The target, an antitoxin from the Enterobacter cloacae complex, had the sequence: MKSYITVHSCIIGSGNDFEIDYSSDCMHFEKRDKAIKHGLKNQGSDDFNVGVVDDGRLVSLDWMNEVVSSDPDELHKIELAIGLND

The starting binder, an antibody Fv, had the sequence: VH: QVQLVQSGAEVKKPGASVKVSCKASGYTSLLSPISWVRQAPGQGIEWMGWIFLFNGDTNYAQKVQGRVTMTTDRSTSTAYMDLRSLRSDDTAVYYCARHPPIVSISSLLKTTMAVWGQGTTVTVSS VL: DVVMTQSPLSLPVTLGQPASISCRSSQSLLDSKGNNYLNWFQQRPGQSPRRLIYKASNLSSGVPDRFSGSGSGTDFTLKISRVEAEDVGFYYCMQNYQLPYTFGGGTKVEIK

Predicted structure:
């Protein structure tokens, strides 16, 4: 069954030597719109990603409704970083 | 909910400069590039470059390299495009466009223009 | 620079009928992970461009499903299954495979 979470990015480092780190409160929503509303309340904008979770696995990162990542290797790194299954 | 609102129309003489502003309503992620494009009257769309909000890195199209400077003011959520040494063929509507926040550094160059400003008409005439 | 070529340049259509626009790139837009970095934009008269399609076939949010994109590599197609009056305007393909991003020359869609 699919669920939706909010995924927030932060930048570690400076200049051209930076990394993107990820976090999530791992609150699962049944509907994308509820995850979007949750993100908008916390951000006041649309600058978070919606994580699509299927059977405990992150299967895409979306910006609002637009898929911005479906790469399994990238998603696995993010999955570990946010502690999805901890 | 994010809108991009651009500064008003400008009329300039050849040799002058123009600075167009693009204000995001609400907070814009530092991980989002802002592109500038232009469209001459009755013509197609030309990408001029983008600025990456986190570090101020820019990429300019070769055709405008040397005449354009793109900057940001993070405190006002405003991007600027400054085009110098104006010529009559710089007459166009100039648009800013926000890209989605990047997910990885490797995706920076393959991102796309999702949200567009309303456009700013710049007329260069003698 | 990647050259983007659209055809036709002008496309007169009848309301309710399908329409098809072609875009060809001078090099492949397909990466090793199977993504095609090709976008379609609509520009209605007097308006800003609006993205319809990203990564060749993905419909942007709020875009009616009568729009669809297909193709891979160098050959891409935008289809409108049933043209409506609001679909009048210019359509542009754009590659974001490499800098500088480049647009096709545009296709004017107008009602016969």
């Amino acid at each position: 069954m699919k669920s939706y979470i909010t995924v927030h990015s932060c930048i570690i480092g400076s200049g051209n030597d930076f990394e993107i780190d990820y976090s999530s409160d791992c609150m699962h929503f049944e509907k994308r719109d509820k995850a979007i509303k949750h993100g908008l309340k916390n951000q006041g904008s649309d600058d978070f990603n919606v994580g699509v979770v299927d059977d405990g696995r992150l299967v895409s990162l979306d910006w609002m409704n637009e898929v911005v990542s479906s790469d399994p290797d990238e998603l696995h790194k993010i999955e570990l970083a946010i502690g999805l299954n901890d | 909910q994010v809108q991009l609102v651009q500064s008003g129309a400008e009329v300039k003489k050849p040799g002058a400069s123009v600075k167009v502003s693009c204000k995001a309503s609400g907070y814009t992620s530092l991980l989002s590039p802002i592109s500038w494009v232009r469209q001459a009257p009755g013509q197609g769309i030309e990408w001029m470059g983008w600025i990456f909000l986190f570090n101020g890195d820019t990429n300019y199209a070769q055709k405008v390299q040397g005449r354009v400077t793109m900057t940001t003011d993070r405190s006002t959520s405003t991007a600027y495009m400054d085009l110098r040494s104006l010529r009559s063929d710089d007459t166009a509507v100039y648009y800013c466009a926000r890209h989605p926040p990047i997910v990885s550094i490797s995706s920076l160059l393959k991102t796309t223009m999702a949200v567009w400003g309303q456009g700013t008409t710049v007329t260069v005439s003698s | 620079d990647v050259v983007m070529t659209q055809s036709p340049l002008s496309l007169p259509v009848t309301l309710g009928q399908p329409a098809s626009i072609s875009c060809r790139s001078s090099q492949s837009l397909l990466d090793s992970k199977g993504n095609n970095y090709l976008n379609w934009f609509q520009q209605r008269p007097g308006q800003s461009p609006r993205r319809l399609i990203y990564k060749a076939s993905n419909l942007s949010s709020g875009v009616p499903d009568r729009f669809s994109g297909s193709g891979s590599g160098t050959d891409f197609t935008l289809k409108i299954s049933r043209v409506e009056a609001e679909d009048v305007g210019f359509y542009y393909c754009m590659q974001n495979y490499q800098l500088p991003y480049t647009f096709g020359g545009g296709t004017k869609v107008e009602i016969k």

The site combined nonpolar strand residues, notably Ile11, Phe18, Ile20, Trp63 and Val68, with acidic ones such as Asp47, Glu66 and the helical Glu74. In the starting complex, CDR-H1 and CDR-H2 covered Ile11, Phe18 and Ile20, CDR-H3 stretched from Phe18 to Trp63 and Glu74, and VL met the segment from Asn65 to Asp71. All structures and binding effects described here were computed, not measured. Numbering is sequential along each chain and follows no antibody scheme. Binder residues are marked VH or VL, and unmarked residues belong to the target. Each mutant was made from the current lead, initially the starting design.

The modeled complex suggested that VH Thr28Asp, VH Leu31Ala and VL Tyr54Trp together loosened binding. In CDR-H1, the aspartate gained a backbone hydrogen bond to Gln43, but the alanine reached only Ile11, where leucine had also covered Ile20. The framework tryptophan lay against Val67 without the tyrosine's hydrogen bond to that residue's backbone. Either loss could have contributed.

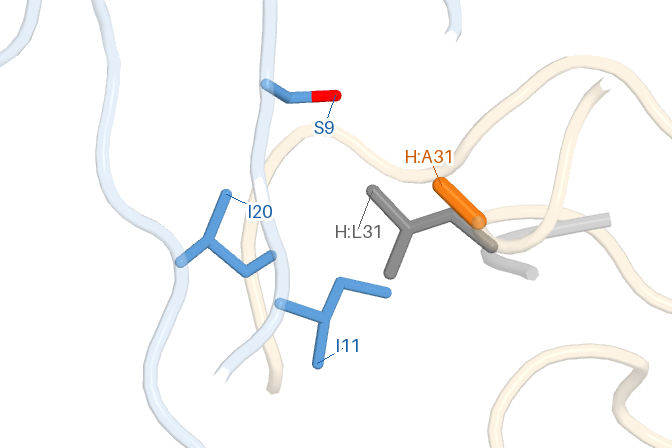
VH Leu31Ala near Ser9, Ile11 and Ile20, with the old side chain gray, the new one orange and target residues blue. Dashes in these pictures mark polar contacts in a single prediction; the description keeps to bonds found in a majority of the models.

The pairing of VH Ala114Gly with VL Tyr54Arg was predicted to be detrimental. The glycine gave up faint CDR-H3 contacts with Trp63 and Glu66. The arginine kept the hydrogen bond to Val67 but lost the tyrosine's packing against Glu66, and formed no salt bridge in return despite its complementary charge.

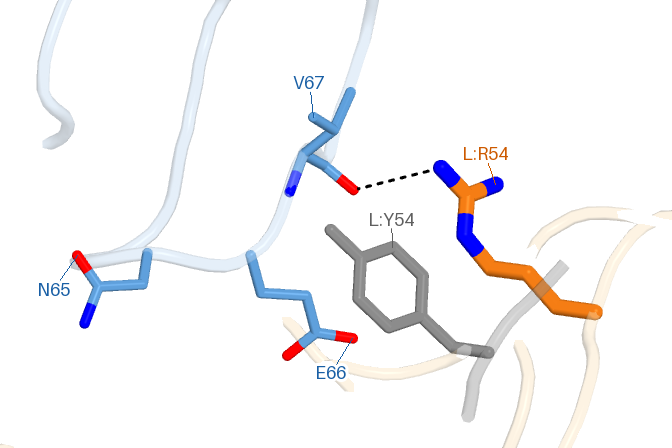
VL Tyr54Arg beside Asn65, Glu66 and Val67.

According to the prediction, the mutant carrying VH Tyr27Ser and VH Val115Met bound much as the current lead did. The serine in CDR-H1 only grazed Ser45, on which the tyrosine had rested, while the methionine in CDR-H3 preserved the valine's contact with Trp63. The ring's contact with Ser45 therefore seemed to matter little. Neither edit was kept.

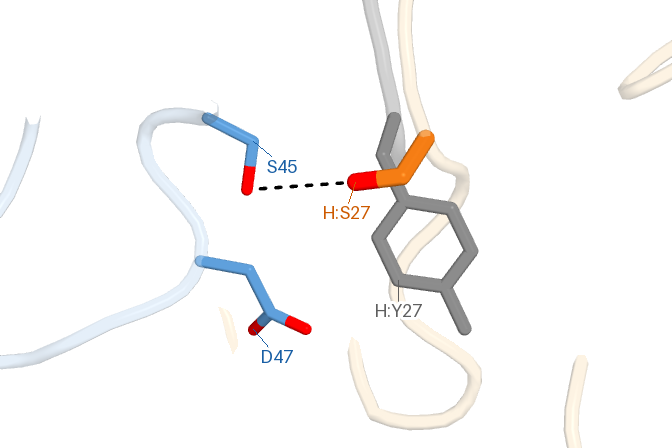
VH Tyr27Ser with Ser45 and Asp47.

A mutant combining VH Tyr27Trp, VH Ser104Pro and VH Thr112Asn was expected to bind far less avidly than the current lead. The tryptophan left Ser45 for Leu40, Phe48, Trp63 and Met64. In CDR-H3, the proline lacked a hydroxyl and replaced the serine's hydrogen bond to Glu74 with simple packing, a plausible cost that was not isolated. VH position 112 had no lasting contact with either side chain.

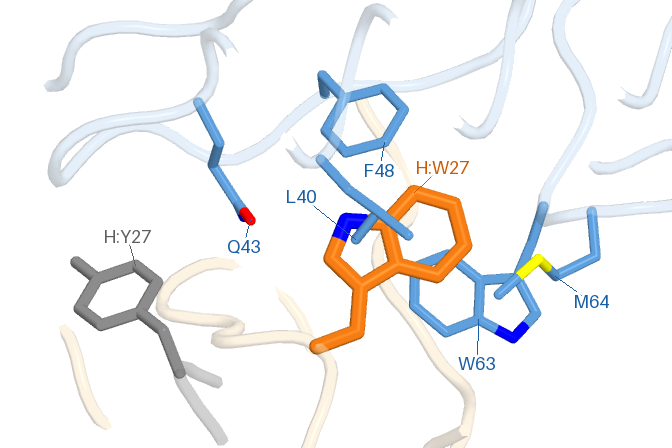
VH Tyr27Trp among Leu40, Phe48, Trp63 and Met64, with the old binder laid onto the new pose.

Modeling indicated that VH Pro101Lys with VH Ile105Thr, both in CDR-H3, weakened binding. The lysine retained the proline's contact with Trp63 and added a salt bridge to Asp47 and a hydrogen bond to Asn49, while the threonine stayed against Phe18. Losing the proline's rigidity, or placing a polar group on an aromatic surface, may have outweighed the new bonds.

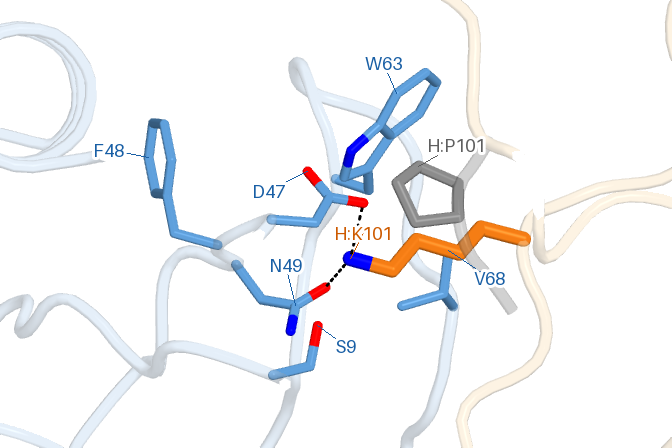
VH Pro101Lys near Asp47, Asn49 and Trp63.

For VH Ile105Val with VL Tyr54Ser, the computed verdict was unfavorable. The valine still met Phe18, but the small serine hardly reached Glu66 and made no hydrogen bond to Val67. All three replacements of VL Tyr54 had thus accompanied poorer predictions, which hinted that the tyrosine was useful, although none had been tested alone.

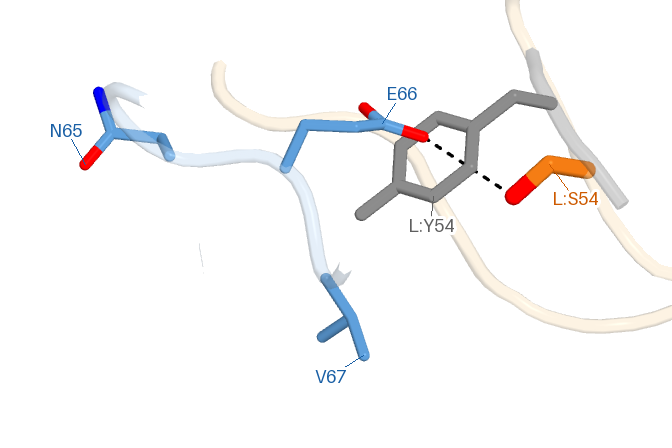
VL Tyr54Ser alongside Asn65, Glu66 and Val67.

VL Ser61Asn, in CDR-L2, was predicted to bind about as well as the current lead. The asparagine hydrogen-bonded to Asn65, as the serine had, and added some packing there. One small polar side chain apparently served as well as another, and the serine was retained.

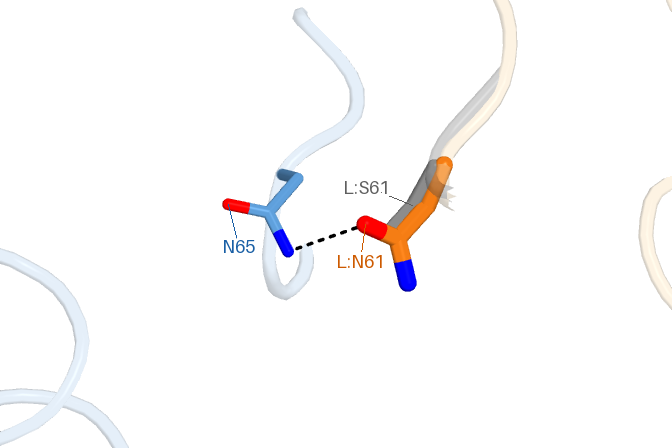
VL Ser61Asn next to Asn65.

The mutant with VH Leu30Glu and VH Pro100Leu was expected to bind more avidly, and it became the current lead. In CDR-H3, the leucine kept the proline's contacts with Trp63 and Val68 and extended to Glu66. In CDR-H1, the glutamate merely traded a marginal contact with Ile11 for one with Asp47. Nearby, VH Tyr27 settled against Gln43 and Phe48 and hydrogen-bonded to the Phe48 backbone. Fuller packing was a likely explanation, although the two edits were not separated. The salt bridge from VH Arg98 to Asp46 disappeared here, as it had in the weaker mutants, so it seemed dispensable.

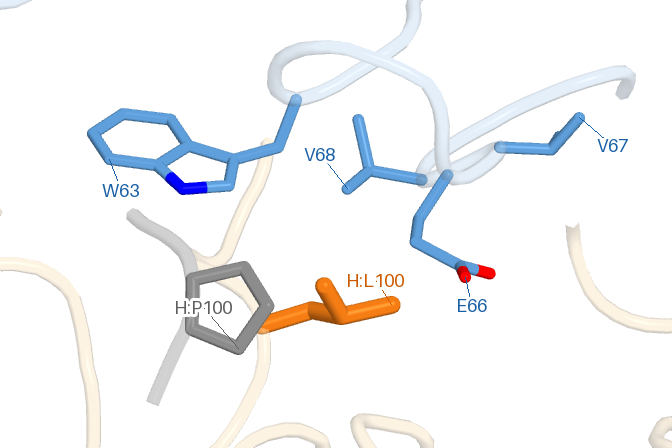
VH Pro100Leu with Trp63, Glu66, Val67 and Val68.

The model suggested that VH Asp57His, VH Pro101Leu and VL Ser61Tyr together greatly loosened binding. Beforehand, the CDR-H2 aspartate had brushed Asn16, the proline had rested on Trp63, and the serine had engaged Asn65 and Glu66. The mutant could not be placed reliably on the target, so its contacts offered no explanation.

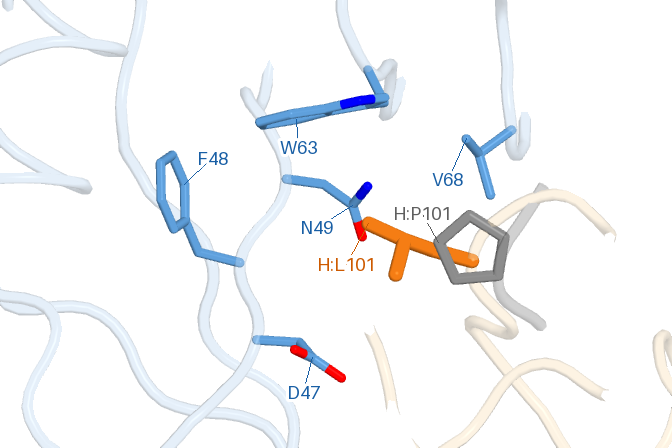
VH Pro101Leu shown with Asp47, Asn49, Trp63 and Val68.

VH Ala114Lys alone was computed to be detrimental. The alanine had made no persistent contact in the current lead, whereas the lysine lay along Glu66 and formed a salt bridge with it. Elsewhere, VH Phe52 lost Phe18. The new ion pair may not have repaid the cost of immobilizing a flexible, charged side chain and removing it from water.

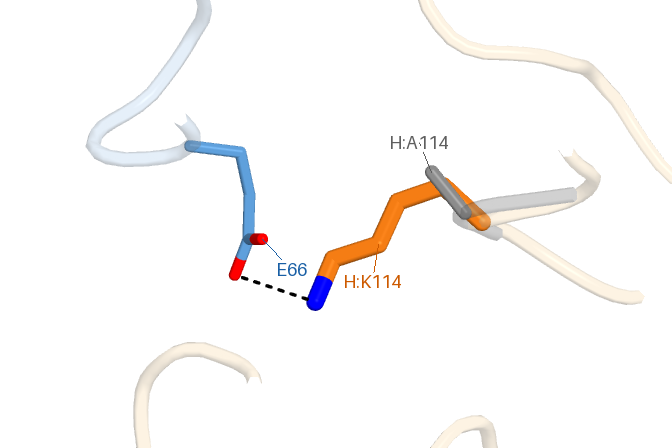
VH Ala114Lys beside Glu66.

According to the prediction, VH Ser32His left binding essentially unchanged. The histidine brought this CDR-H1 position into contact with Trp63, and the salt bridge from VH Arg98 to Asp46 returned. However, VH Tyr27 withdrew from Leu40 and Gln43 and lost its hydrogen bond to Phe48. The gains and losses may have cancelled, and the edit was not carried forward.

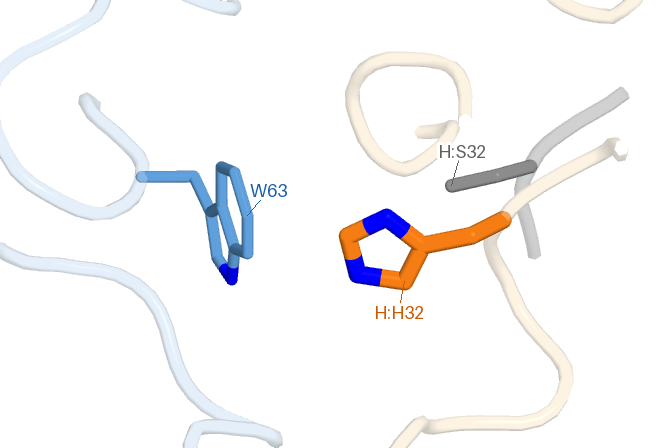
VH Ser32His next to Trp63.

The VH Pro101Glu mutant was expected to bind far less avidly than the current lead. The glutamate retained Trp63, reached Val68 and hydrogen-bonded to Asn49, but brought its negative charge close to Asp47. VH Tyr27 also lost its hold on Gln43 and Phe48. Repulsion probably contributed, yet lysine and leucine here had also appeared in weaker mutants, suggesting that the proline's shape mattered too.

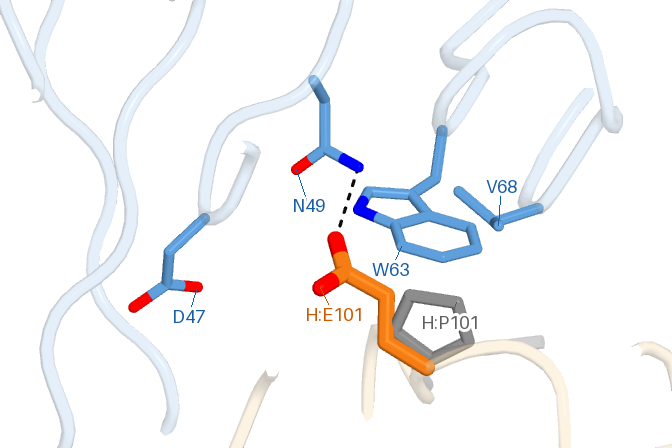
VH Pro101Glu among Asp47, Asn49, Trp63 and Val68.

The modeled complex suggested that VH Ile105Pro tightened binding, and the edit joined the current lead. Proline lay against Phe18 as isoleucine had, while VH Ile102 now reached that ring too and VL Ser61 regained a hydrogen bond to Asn65. Contacts from VH Leu100 to Trp63 and from VL Lys33 to Asp73 were lost. Proline may have held CDR-H3 in a favorable shape, a restraint that the earlier threonine and valine could not supply.

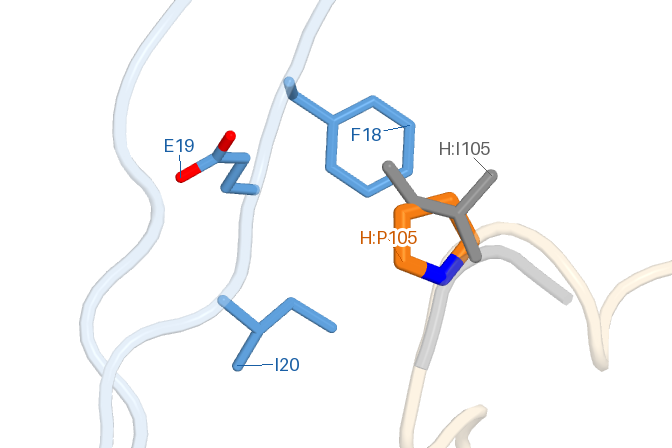
VH Ile105Pro near Phe18, Glu19 and Ile20.

The combination of VH Leu31Arg, VH Asp57Pro and VH Leu100Val was predicted to be strongly detrimental. The arginine stayed on Ile11 and Ile20 while adding hydrogen bonds to Ser9 and Asn49 and a salt bridge to Asp47. The proline met Gly15 where the aspartate had grazed Asn16, and the valine kept Val68 but lost Glu66. A charge on a nonpolar patch and reduced CDR-H3 packing were both plausible causes.

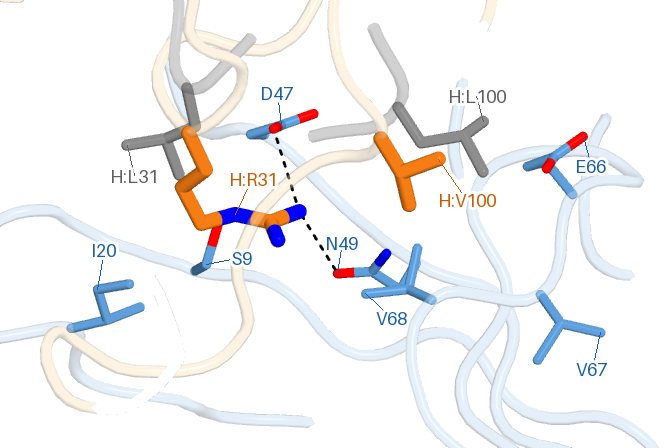
VH Leu31Arg and VH Leu100Val with Ser9, Ile20, Asp47, Asn49, Glu66 and Val68.

By the prediction, the mutant bearing VH Leu100Phe, VH Pro101Val and VH Ile102Leu bound far worse than the current lead. These consecutive CDR-H3 residues had together covered Glu66, Val68, Trp63, Phe18 and Ile20. No dependable arrangement of the new complex emerged, leaving the cause unresolved, but nonpolar character alone appeared insufficient in this stretch.

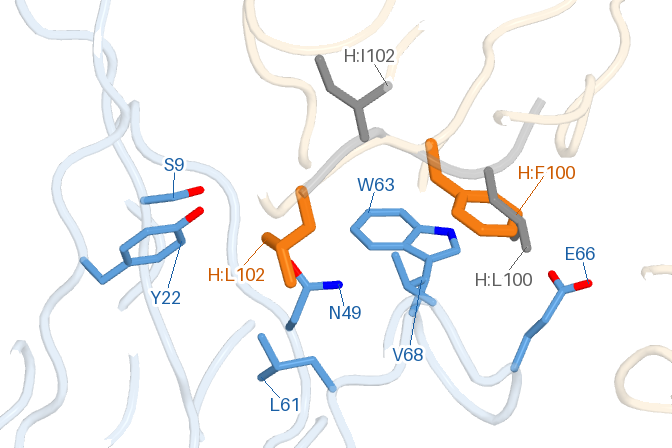
VH Leu100Phe and VH Ile102Leu shown with Tyr22, Leu61, Trp63, Glu66 and Val68.

With VH Val103Arg and VL Ser61Asn, the antibody was expected to bind much less avidly. The arginine in CDR-H3 gained a salt bridge to Glu74 and a hydrogen bond to the Val68 backbone, but surrendered the valine's contact with Leu61 and its backbone hydrogen bond to Tyr22. The asparagine held Asn65 but lost Glu66. Because the VL edit had been neutral alone, albeit in the starting design, the arginine was the likelier cause.

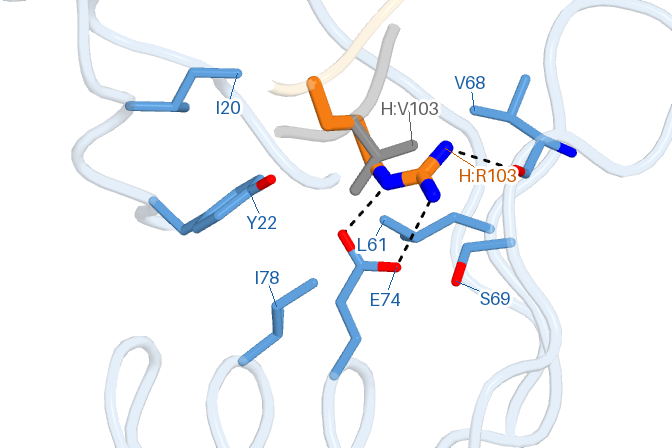
VH Val103Arg among Tyr22, Leu61, Val68 and Glu74.

Modeling indicated that VH Leu100Ile sharply weakened binding. Like valine before it, isoleucine touched Val68 but not Glu66. Contacts from VH Tyr27 to Gln43 and from VH Val103 to Leu61 also vanished, as did the hydrogen bond from VL Ser61 to Asn65. Since leucine and isoleucine are isomers, the result pointed to shape: branching next to the backbone probably fitted poorly here.

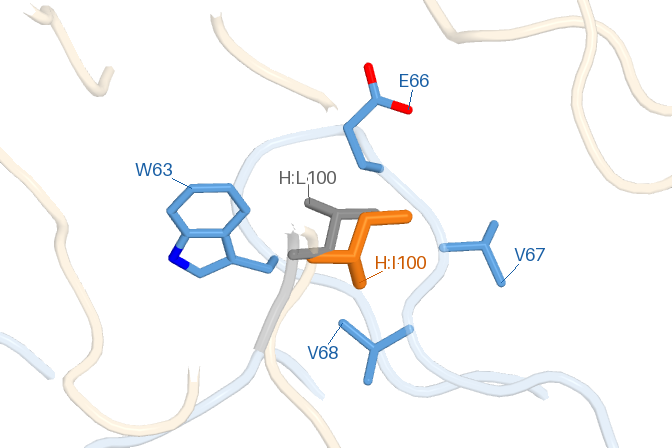
VH Leu100Ile beside Trp63, Glu66, Val67 and Val68.

Together, VH Pro33Leu, VH Ser106Asp and VL Tyr101Leu were computed to be beneficial, and all three were kept. These positions, in CDR-H1, CDR-H3 and CDR-L3 respectively, made no stable contact with the target before or after, although VH Leu100 regained Trp63. Their own contacts did not explain the gain, which may have arisen through loop conformation.

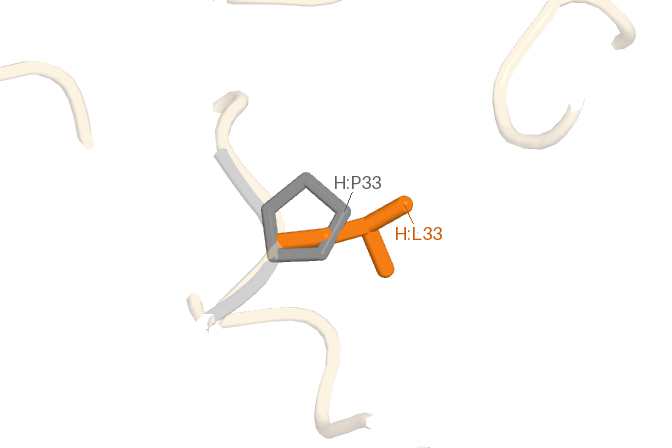
VH Pro33Leu, with no target residue close enough to be drawn.

The best design overall carried VH Leu30Glu, VH Pro33Leu, VH Pro100Leu, VH Ile105Pro, VH Ser106Asp and VL Tyr101Leu. It was predicted to bind far better than the starting design, through a confidently modeled interface, and had the sequence: VH: QVQLVQSGAEVKKPGASVKVSCKASGYTSELSLISWVRQAPGQGIEWMGWIFLFNGDTNYAQKVQGRVTMTTDRSTSTAYMDLRSLRSDDTAVYYCARHLPIVSPDSLLKTTMAVWGQGTTVTVSS VL: DVVMTQSPLSLPVTLGQPASISCRSSQSLLDSKGNNYLNWFQQRPGQSPRRLIYKASNLSSGVPDRFSGSGSGTDFTLKISRVEAEDVGFYYCMQNYQLPLTFGGGTKVEIK

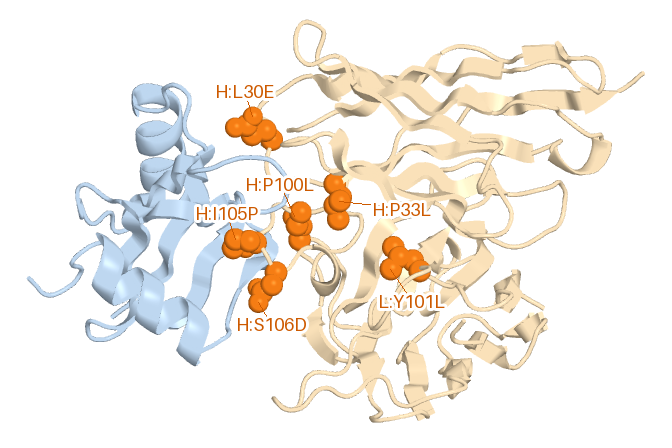
The whole final complex, with the target pale blue, the binder pale orange and side chains that differ from the start as orange spheres.

Taken together, the predictions favored closely fitted nonpolar side chains over two patches of the target. On the first, Ile11, Phe18 and Ile20 were covered by aliphatic VH Leu31 and VH Ile102, aromatic VH Phe52 and VH Phe54, and rigid VH Pro105. On the second, Leu61, Trp63 and Val68 were covered by VH Leu100, VH Pro101 and VH Val103, with the ring of VH Tyr27 extending from Trp63 to Phe48. Single edits gave the clearest support to leucine at VH position 100 and proline at VH positions 101 and 105. Around these patches, the favored design used small polar residues for hydrogen bonds, pairing VH Ser29 with Asp47, VH Asn55 with Gly15 and Asn16, VH Ser104 with Glu74, and VL Ser61 with Asn65. Its salt bridges ran from VL Lys33 to Asp71 and Asp73 and from VL Arg51 to Glu66.

The predictions did not reward further positive charge, despite the acidic site: every mutant that introduced lysine or arginine fared worse, even when a new salt bridge formed, though only VH Ala114Lys was tested alone. They also disfavored glutamate at VH position 101, close to Asp47, and branching next to the backbone at VH position 100, as well as the combinations that replaced VH Leu31, VH Val103 or VL Tyr54. On this target, predicted binding appeared to depend more on side-chain fit and loop shape than on additional polar bonds.